The target is a type II toxin-antitoxin system HicB family antitoxin.

Target sequence: MKTVAIVEMWDDKTISVYVPEFDGFNLNGQGKSVDEAKRSLHECIDDYITMLKEQGNEVPGELKNVEFEYKYDIASFFDNFKFISVSTFAKYAGINPSLMRQYKQRIAFASEAQKAKIEEAIHRAAREMLAVQL

Starting binder sequence: DEEIDRLVEEALEIIEGDGDPEELKELFEEAAKSMSKEELIEAFLRLAQRLEELEKEEENPKRKRIYKRFVLEVDREYLRAKRELAQ

Backbone model:
Amino acid sequence: MKTVAIVEMWDDKTISVYVPEFDGFNLNGQGKSVDEAKRSLHECIDDYITMLKEQGNEVPGELKNVEFEYKYDIASFFDNFKFISVSTFAKYAGINPSLMRQYKQRIAFASEAQKAKIEEAIHRAAREMLAVQL
Amino acid sequence: DEEIDRLVEEALEIIEGDGDPEELKELFEEAAKSMSKEELIEAFLRLAQRLEELEKEEENPKRKRIYKRFVLEVDREYLRAKRELAQ
């Protein structure tokens, strides 16, 4: 069974990953890229395992065998680009507007596929904006 | 004890101010030159507790997320320090 891990970008371009529902362990990672943050998350797990073994404690199977399903925070994009309408951008990206509002409110987090659609739309919009002549 | 509390208060001032990660890193690197690993571990524990309290009392959602981020980062430093002490 896969455990949900949330990936988010901060204003300083740091990527964080955290695991909101994992009993007894505050699993997290960070880095300058998504791949780095994921590696950091696994290092966090290794650190817990090492600490437990050195304390003479049993390592829970849940910790040793954890597999992650990654979800993506989209709200930070809208927080940083307030001039962009959530509903208008949802239509532009081909995402259900109601679902995009849930992303904005951090009620839901985007799957890898939805994140890819949103990211493509962001980059496409940026390229179009860059081409504007006034 | 009181030196630990001073370190925690300095860290909180940085976090509540600009939240500059480099300034926070420099603070703890300087503290590590004169404090034992056990003292640094205690500082990380107290800092995490203070940040959790601040997060619970904070009404602004952006600031709550910032405090929660720092709790996670401090927990990572705690784990690293505990691992190093055990070696």

Every structure and outcome here comes from computed predictions of the interface, not from measurement.

## Tyrosine at 65

The binder's Arg65 forms a salt bridge with target Glu8 and lies against Trp10 and the like-charged Arg106. How does predicted binding shift, if at all, with tyrosine in place of Arg65?

It shifts sharply downward, and the candidate cannot be placed reliably on the target. Losing the charge that pairs with Glu8 probably contributes. Arg65 stays.

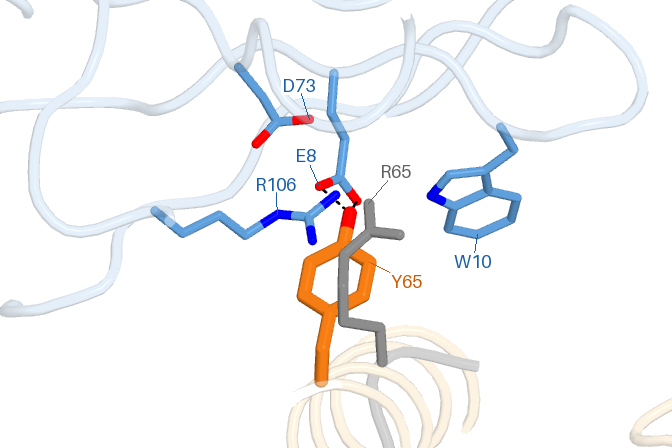
Tyrosine in place of Arg65 near target Glu8, Trp10, Asp73 and Arg106, with the old side chain gray, the new one orange and target residues blue. The close-ups each come from a single predicted structure, whose polar contacts are dashed; the description keeps to bonds found in a majority of the models.

## Aromatics at 66 and 69

The binder's Ile66 grazes target Trp10, while Arg69 rests on that ring and pairs with Asp12. Could tryptophan in place of Ile66, with tyrosine in place of Arg69, boost predicted binding?

No, they likely reduce it greatly, and no dependable complex emerges. The lost salt bridge or the added bulk could be responsible. Both substitutions are dropped.

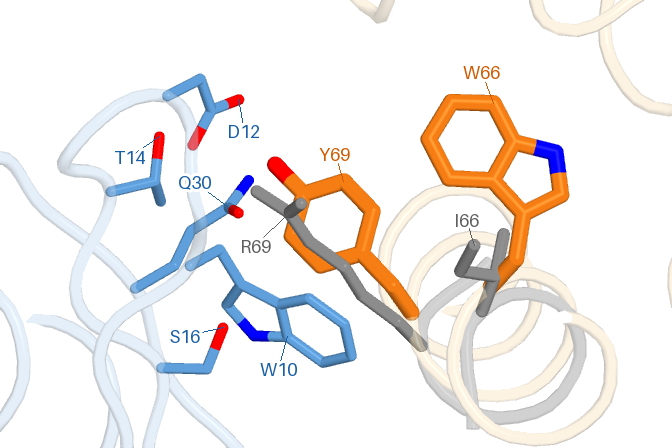
Trp66 and Tyr69, laid onto the parent's pose, near target Trp10, Asp12 and Thr14.

## Leucine at 83

The binder's Arg83 makes a salt bridge with target Asp47. What is the expected effect of leucine in place of Arg83 on complex formation?

Complex formation is predicted to be favoured. Leu83 fits against target Asp47, Thr50 and Met51, although binder Ala86 loses touch with target Glu54. Covering the nonpolar parts of this helix seems worth more than an ion pair that must compete with water. This candidate becomes the parent sequence.

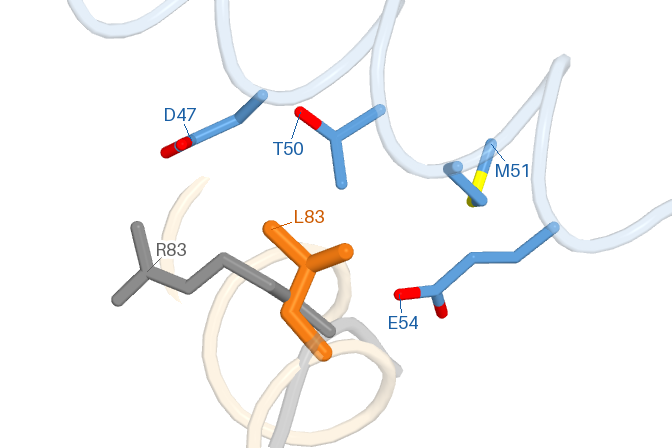
Leucine in place of Arg83 beside target Asp47, Thr50, Met51 and Glu54.

## Phenylalanine at 79

The binder's Leu79 nestles against target Asp47, Tyr48 and Met51. What happens to modelled binding with phenylalanine in place of Leu79?

It gets much weaker. The ring reaches the same residues, while binder Arg76 no longer leans on target Asn28. These contacts hardly explain so large a loss, though a flat ring may fit poorly where branched leucine sits. Leu79 stays.

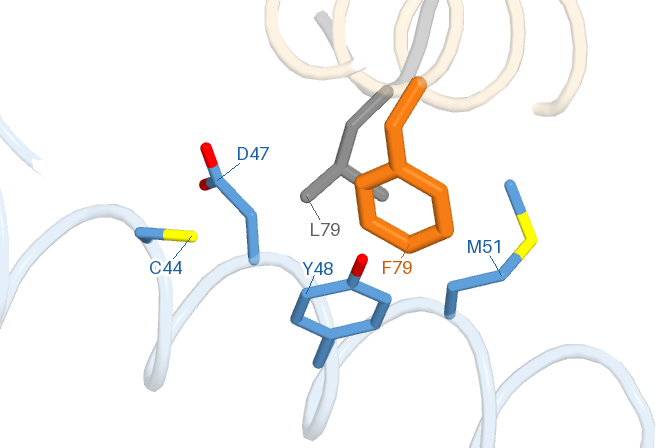
Phenylalanine in place of Leu79 among target Cys44, Asp47, Tyr48 and Met51.

## Alanine at 82

In the parent sequence, Lys82 has no consistent contact with the target. How would predicted binding shift with alanine in place of Lys82?

It would probably stay about the same. Ala82 only brushes target Met51, suggesting that this position contributes little. The parent keeps its lysine.

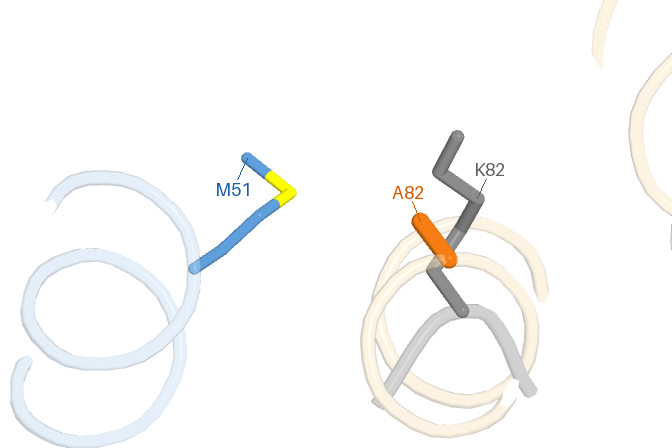
Alanine in place of Lys82 near target Met51.

## Methionine at 72

The binder's Leu72 lies across target Tyr18, Asn26 and Asn28, and its backbone hydrogen-bonds to Asn28. With methionine in place of Leu72, where does predicted binding stand relative to the parent sequence?

The two are roughly level. Met72 still covers Tyr18 and Asn28, though the Asn26 contact and the hydrogen bond disappear. A flexible hydrophobic side chain of similar size apparently serves as well. Leu72 is retained.

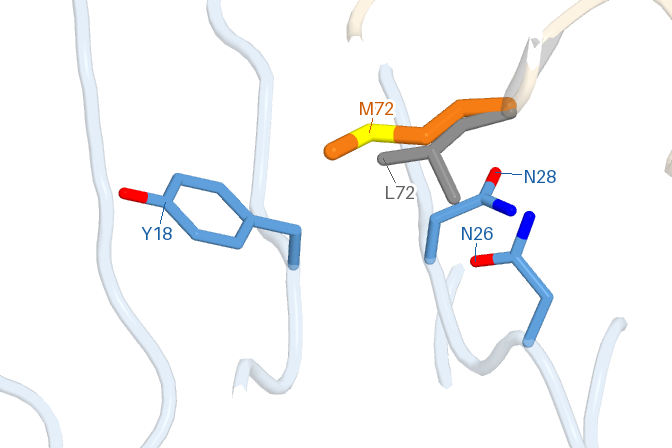
Methionine in place of Leu72 against target Tyr18, Asn26 and Asn28.

## Tyrosine at 79

Does predicted binding shift with tyrosine in place of Leu79, the binder residue resting on target Asp47, Tyr48 and Met51?

It shifts downward. The binder slides, and Tyr79 instead meets target Gln30 and hydrogen-bonds to Glu36. Binder Arg65, Leu72 and Arg76 lose their respective contacts with target Arg106, Tyr18 and the Asn28 backbone. The polar ring seems ill suited to leucine's site, and the candidate is set aside.

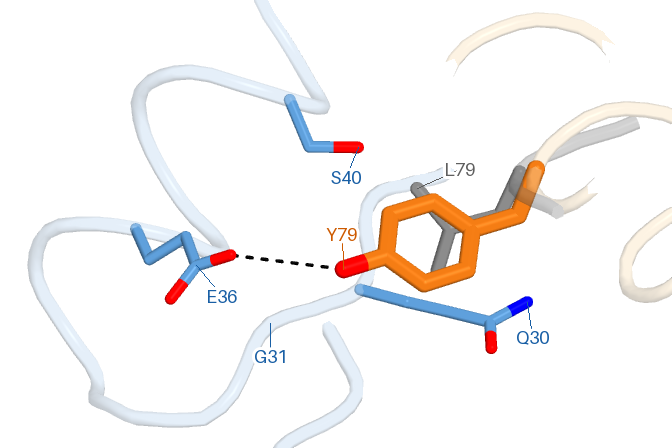
Tyrosine in place of Leu79, with the old binder laid onto the new pose, near target Gln30, Gly31, Glu36 and Ser40.

## Alanine at 79

Could alanine in place of Leu79 boost predicted binding at the same target patch of Asp47, Tyr48 and Met51?

No, it likely reduces it severely. The binder adopts a different pose, with Ala79 against target Gln30. A lone methyl group probably cannot fill the space that anchors leucine, so Leu79 remains.

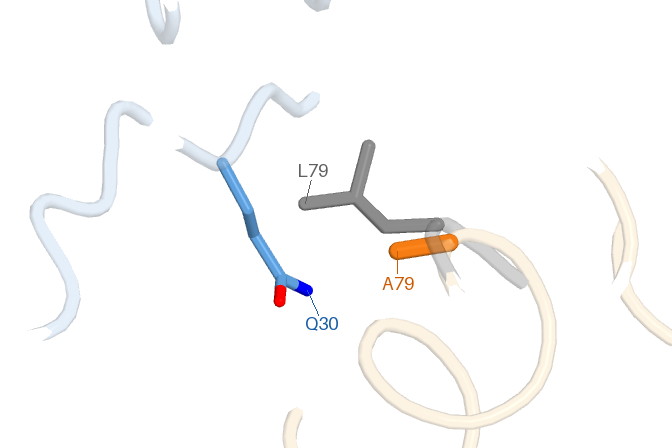
Alanine in place of Leu79, with the old binder laid onto the new pose, near target Gln30.

## Phenylalanine at 65, leucine at 66

The binder's Arg65 pairs with target Glu8 and touches Trp10 and Arg106, while Ile66 skims Trp10. What do phenylalanine in place of Arg65 and leucine in place of Ile66 mean for complex formation?

It is predicted to be disfavoured. Phe65 keeps arginine's neighbours without the salt bridge, and Leu66 makes no lasting contact. Binder Lys68 now pairs with target Glu8 and hydrogen-bonds to Tyr18, but approaches the positive Arg106, and binder Leu72 leaves target Asn26. The result fits a preference for arginine at 65, though the two substitutions cannot be separated. Neither is kept.

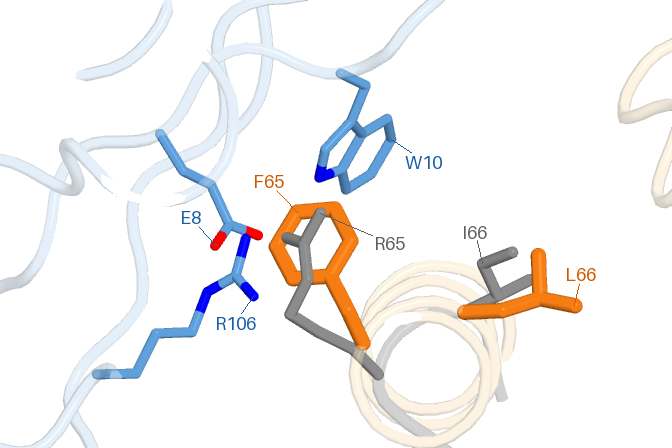
Phenylalanine in place of Arg65 and leucine in place of Ile66, near target Glu8, Trp10 and Arg106.

## Methionine at 72, glutamate at 79

The binder's Leu72 covers target Tyr18, Asn26 and Asn28, and Leu79 covers Asp47, Tyr48 and Met51. What happens to modelled binding with methionine in place of Leu72 and glutamate in place of Leu79?

It gets far weaker, with no trustworthy placement of the binder. Methionine alone made little difference, which points to glutamate. Its negative charge would sit on a largely nonpolar patch beside Asp47. Both leucines stay.

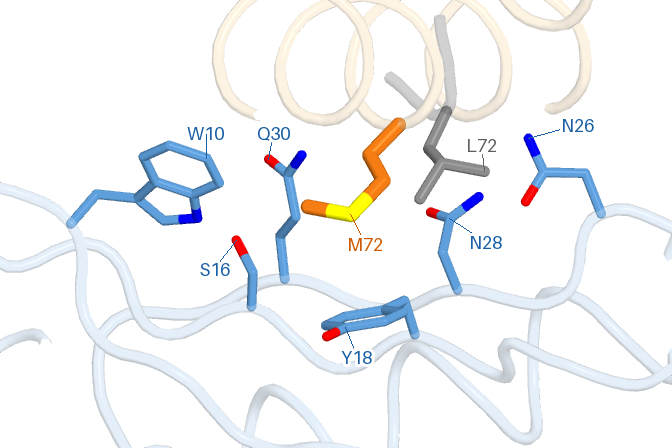
Methionine in place of Leu72 near target Tyr18, Asn26 and Asn28.

## Serine at 79

How would predicted binding shift with serine in place of Leu79, the binder's contact with target Asp47, Tyr48 and Met51?

It would likely weaken drastically, and the model settles on no reliable arrangement. Small, polar serine presumably supplies neither the volume nor the hydrophobic surface of leucine. The parent sequence stands.

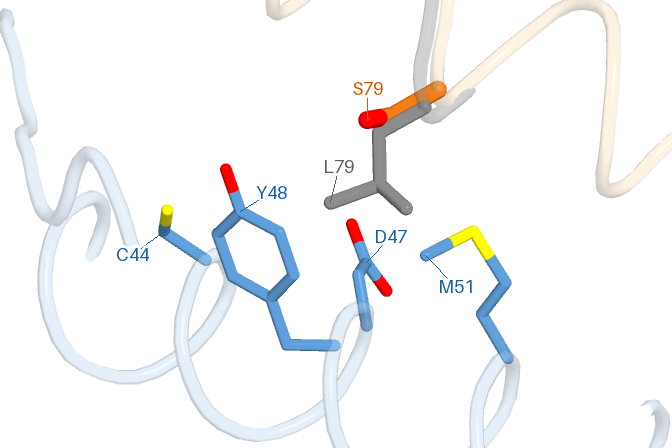
Serine in place of Leu79, laid onto the parent's pose, near target Cys44, Asp47, Tyr48 and Met51.

## Arginine at 73

The binder's Glu73 rests against target Gln30. Where does arginine in place of Glu73 leave predicted binding relative to the parent sequence?

It leaves it about level. Arg73 keeps the contact and adds a hydrogen bond to Gln30. That neutral amide seems to accept a long side chain of either charge. Glu73 is retained.

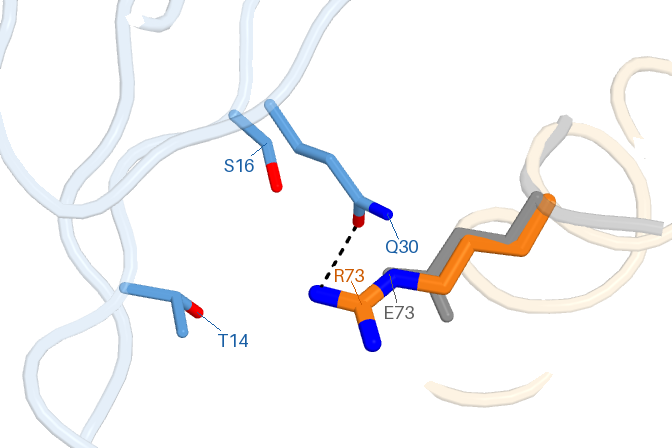
Arginine in place of Glu73 near target Thr14, Ser16 and Gln30.

## Glycine at 69

The binder's Arg69 lies on target Trp10 and forms a salt bridge with Asp12. How does predicted binding shift, if at all, with glycine in place of Arg69?

It falls steeply. Gly69 scarcely reaches Trp10 and the binder moves, so its Leu72 loses target Asn26 and its Arg76 loses a hydrogen bond to the target's Ser40 backbone. Arginine probably holds the helix in position through both packing and charge, and glycine may also loosen the helix itself. Arg69 stays.

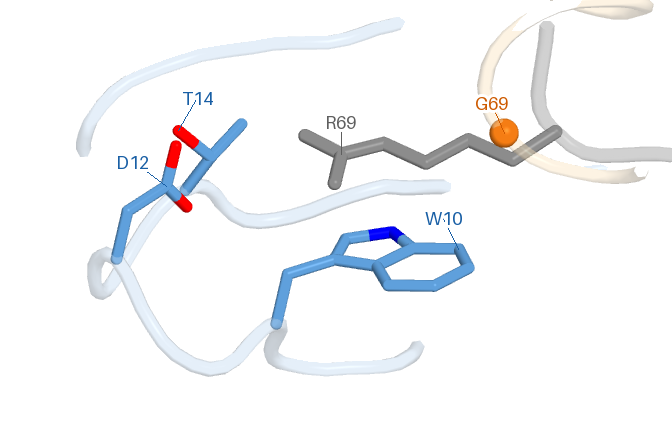
Glycine in place of Arg69 near target Trp10, Asp12 and Thr14.

## Valine at 69, histidine at 73

The binder's Arg69 engages target Trp10 and Asp12, and Glu73 touches Gln30. Could valine in place of Arg69, with histidine in place of Glu73, boost predicted binding?

No, they likely reduce it greatly, leaving the binder's position uncertain. Valine lacks arginine's reach and charge, and the glycine result makes position 69 the likelier cause, but histidine is not tested alone. Both are discarded.

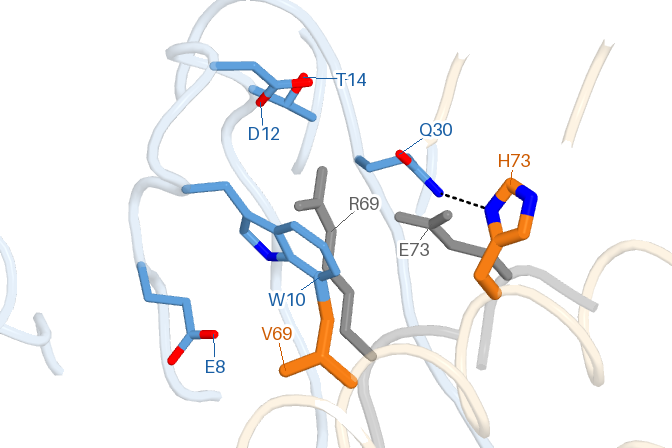
Valine in place of Arg69 and histidine in place of Glu73, near target Trp10, Asp12 and Gln30.

## Glutamate at 6, lysine at 71

Neither Arg6, in the binder's first helix, nor Val71, in its fourth, touches the target consistently. How should glutamate in place of Arg6 and lysine in place of Val71 affect complex formation?

It is predicted to be favoured. Glu6 makes no steady contact, while Lys71 hydrogen-bonds to the target's Gly24 backbone and to Asn26. Binder Arg65 gains a salt bridge with target Asp73 and a hydrogen bond to the Met9 backbone. Against this, binder Asp75 and Arg76 lose hydrogen bonds to target Asn26 and the Ser40 backbone, respectively, and binder Glu52 nears the like-charged target Glu21.

Lysine's reach into the loop is a plausible reason for the gain, though neither substitution is isolated. Both enter the parent sequence.

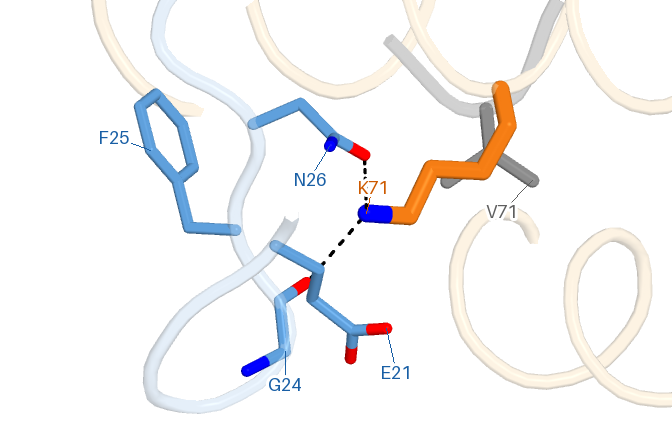
Lysine in place of Val71 beside target Glu21, Gly24, Phe25 and Asn26.

## Tyrosine at 79, isoleucine at 83

The binder's Leu79 now touches target Phe25, Cys44, Asp47, Tyr48 and Met51, and Leu83 touches Asp47, Thr50 and Met51. What happens to modelled binding with tyrosine in place of Leu79 and isoleucine in place of Leu83?

It gets much weaker. Tyr79 meets target Leu27, Cys44 and Tyr48 but leaves Phe25, Asp47 and Met51, and Ile83 loses Thr50. Binder Asp75 settles against target Asn26, while binder Arg65 gives up its new links to target Met9 and Asp73. Tyrosine was unfavourable alone and probably fits poorly again, though isoleucine may add to the loss. Neither is kept.

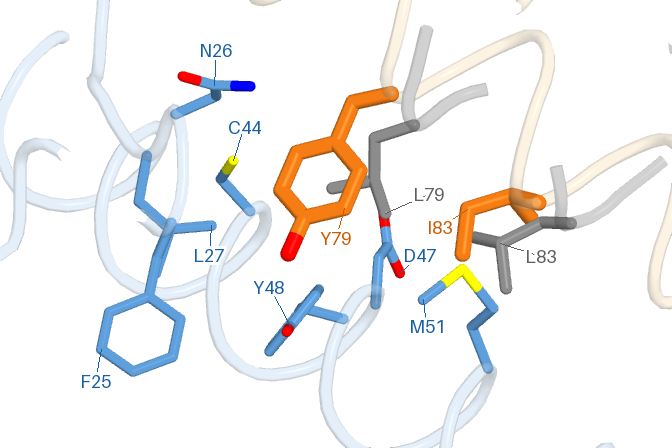
Tyrosine in place of Leu79 and isoleucine in place of Leu83, near target Phe25, Leu27, Cys44, Asp47, Tyr48 and Met51.

## What the predictions favor

The best design carries Glu6, Lys71 and Leu83. It is predicted to bind far better than the starting binder, through a confidently modelled interface.

Final binder sequence: DEEIDELVEEALEIIEGDGDPEELKELFEEAAKSMSKEELIEAFLRLAQRLEELEKEEENPKRKRIYKRFKLEVDREYLRAKLELAQ

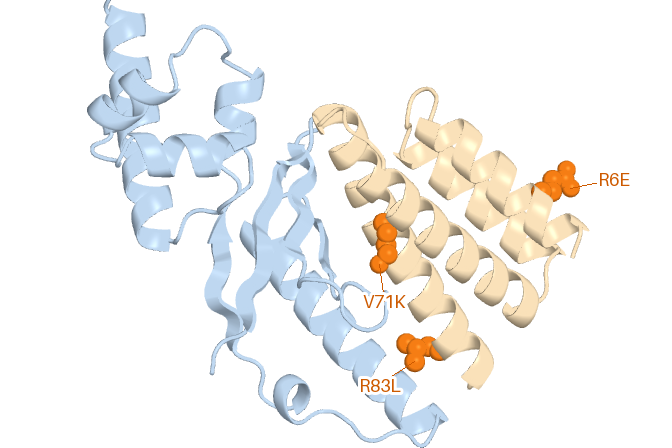
The final complex, with the target pale blue, the binder pale orange and side chains that differ from the start as orange spheres.

The predictions favor a binder whose fourth helix presents arginines at one end of the interface and leucines at the other. Arg65 and Arg69 lie against target Trp10 and pair with the target's acids, Arg65 with Glu8 and Asp73, and Arg69 with Asp12. Leu79 and Leu83 cover the target helix around Asp47 and Met51, where leucine at 83 is preferred even to a salt-bridging arginine.

Between them, position 72 suits leucine or methionine against target Tyr18 and Asn28. Lys71, introduced together with Glu6, offers a long hydrogen-bond donor to the target's Gly24–Asn26 loop. Binder Asp75 and Arg76 also hydrogen-bond to the target, but are never varied. Position 73 tolerates glutamate or arginine, and 82 lysine or alanine.

The predictions argue against uncharged replacements for Arg65 or Arg69, and against aromatic, small or acidic side chains at 79, where every candidate without leucine fares worse.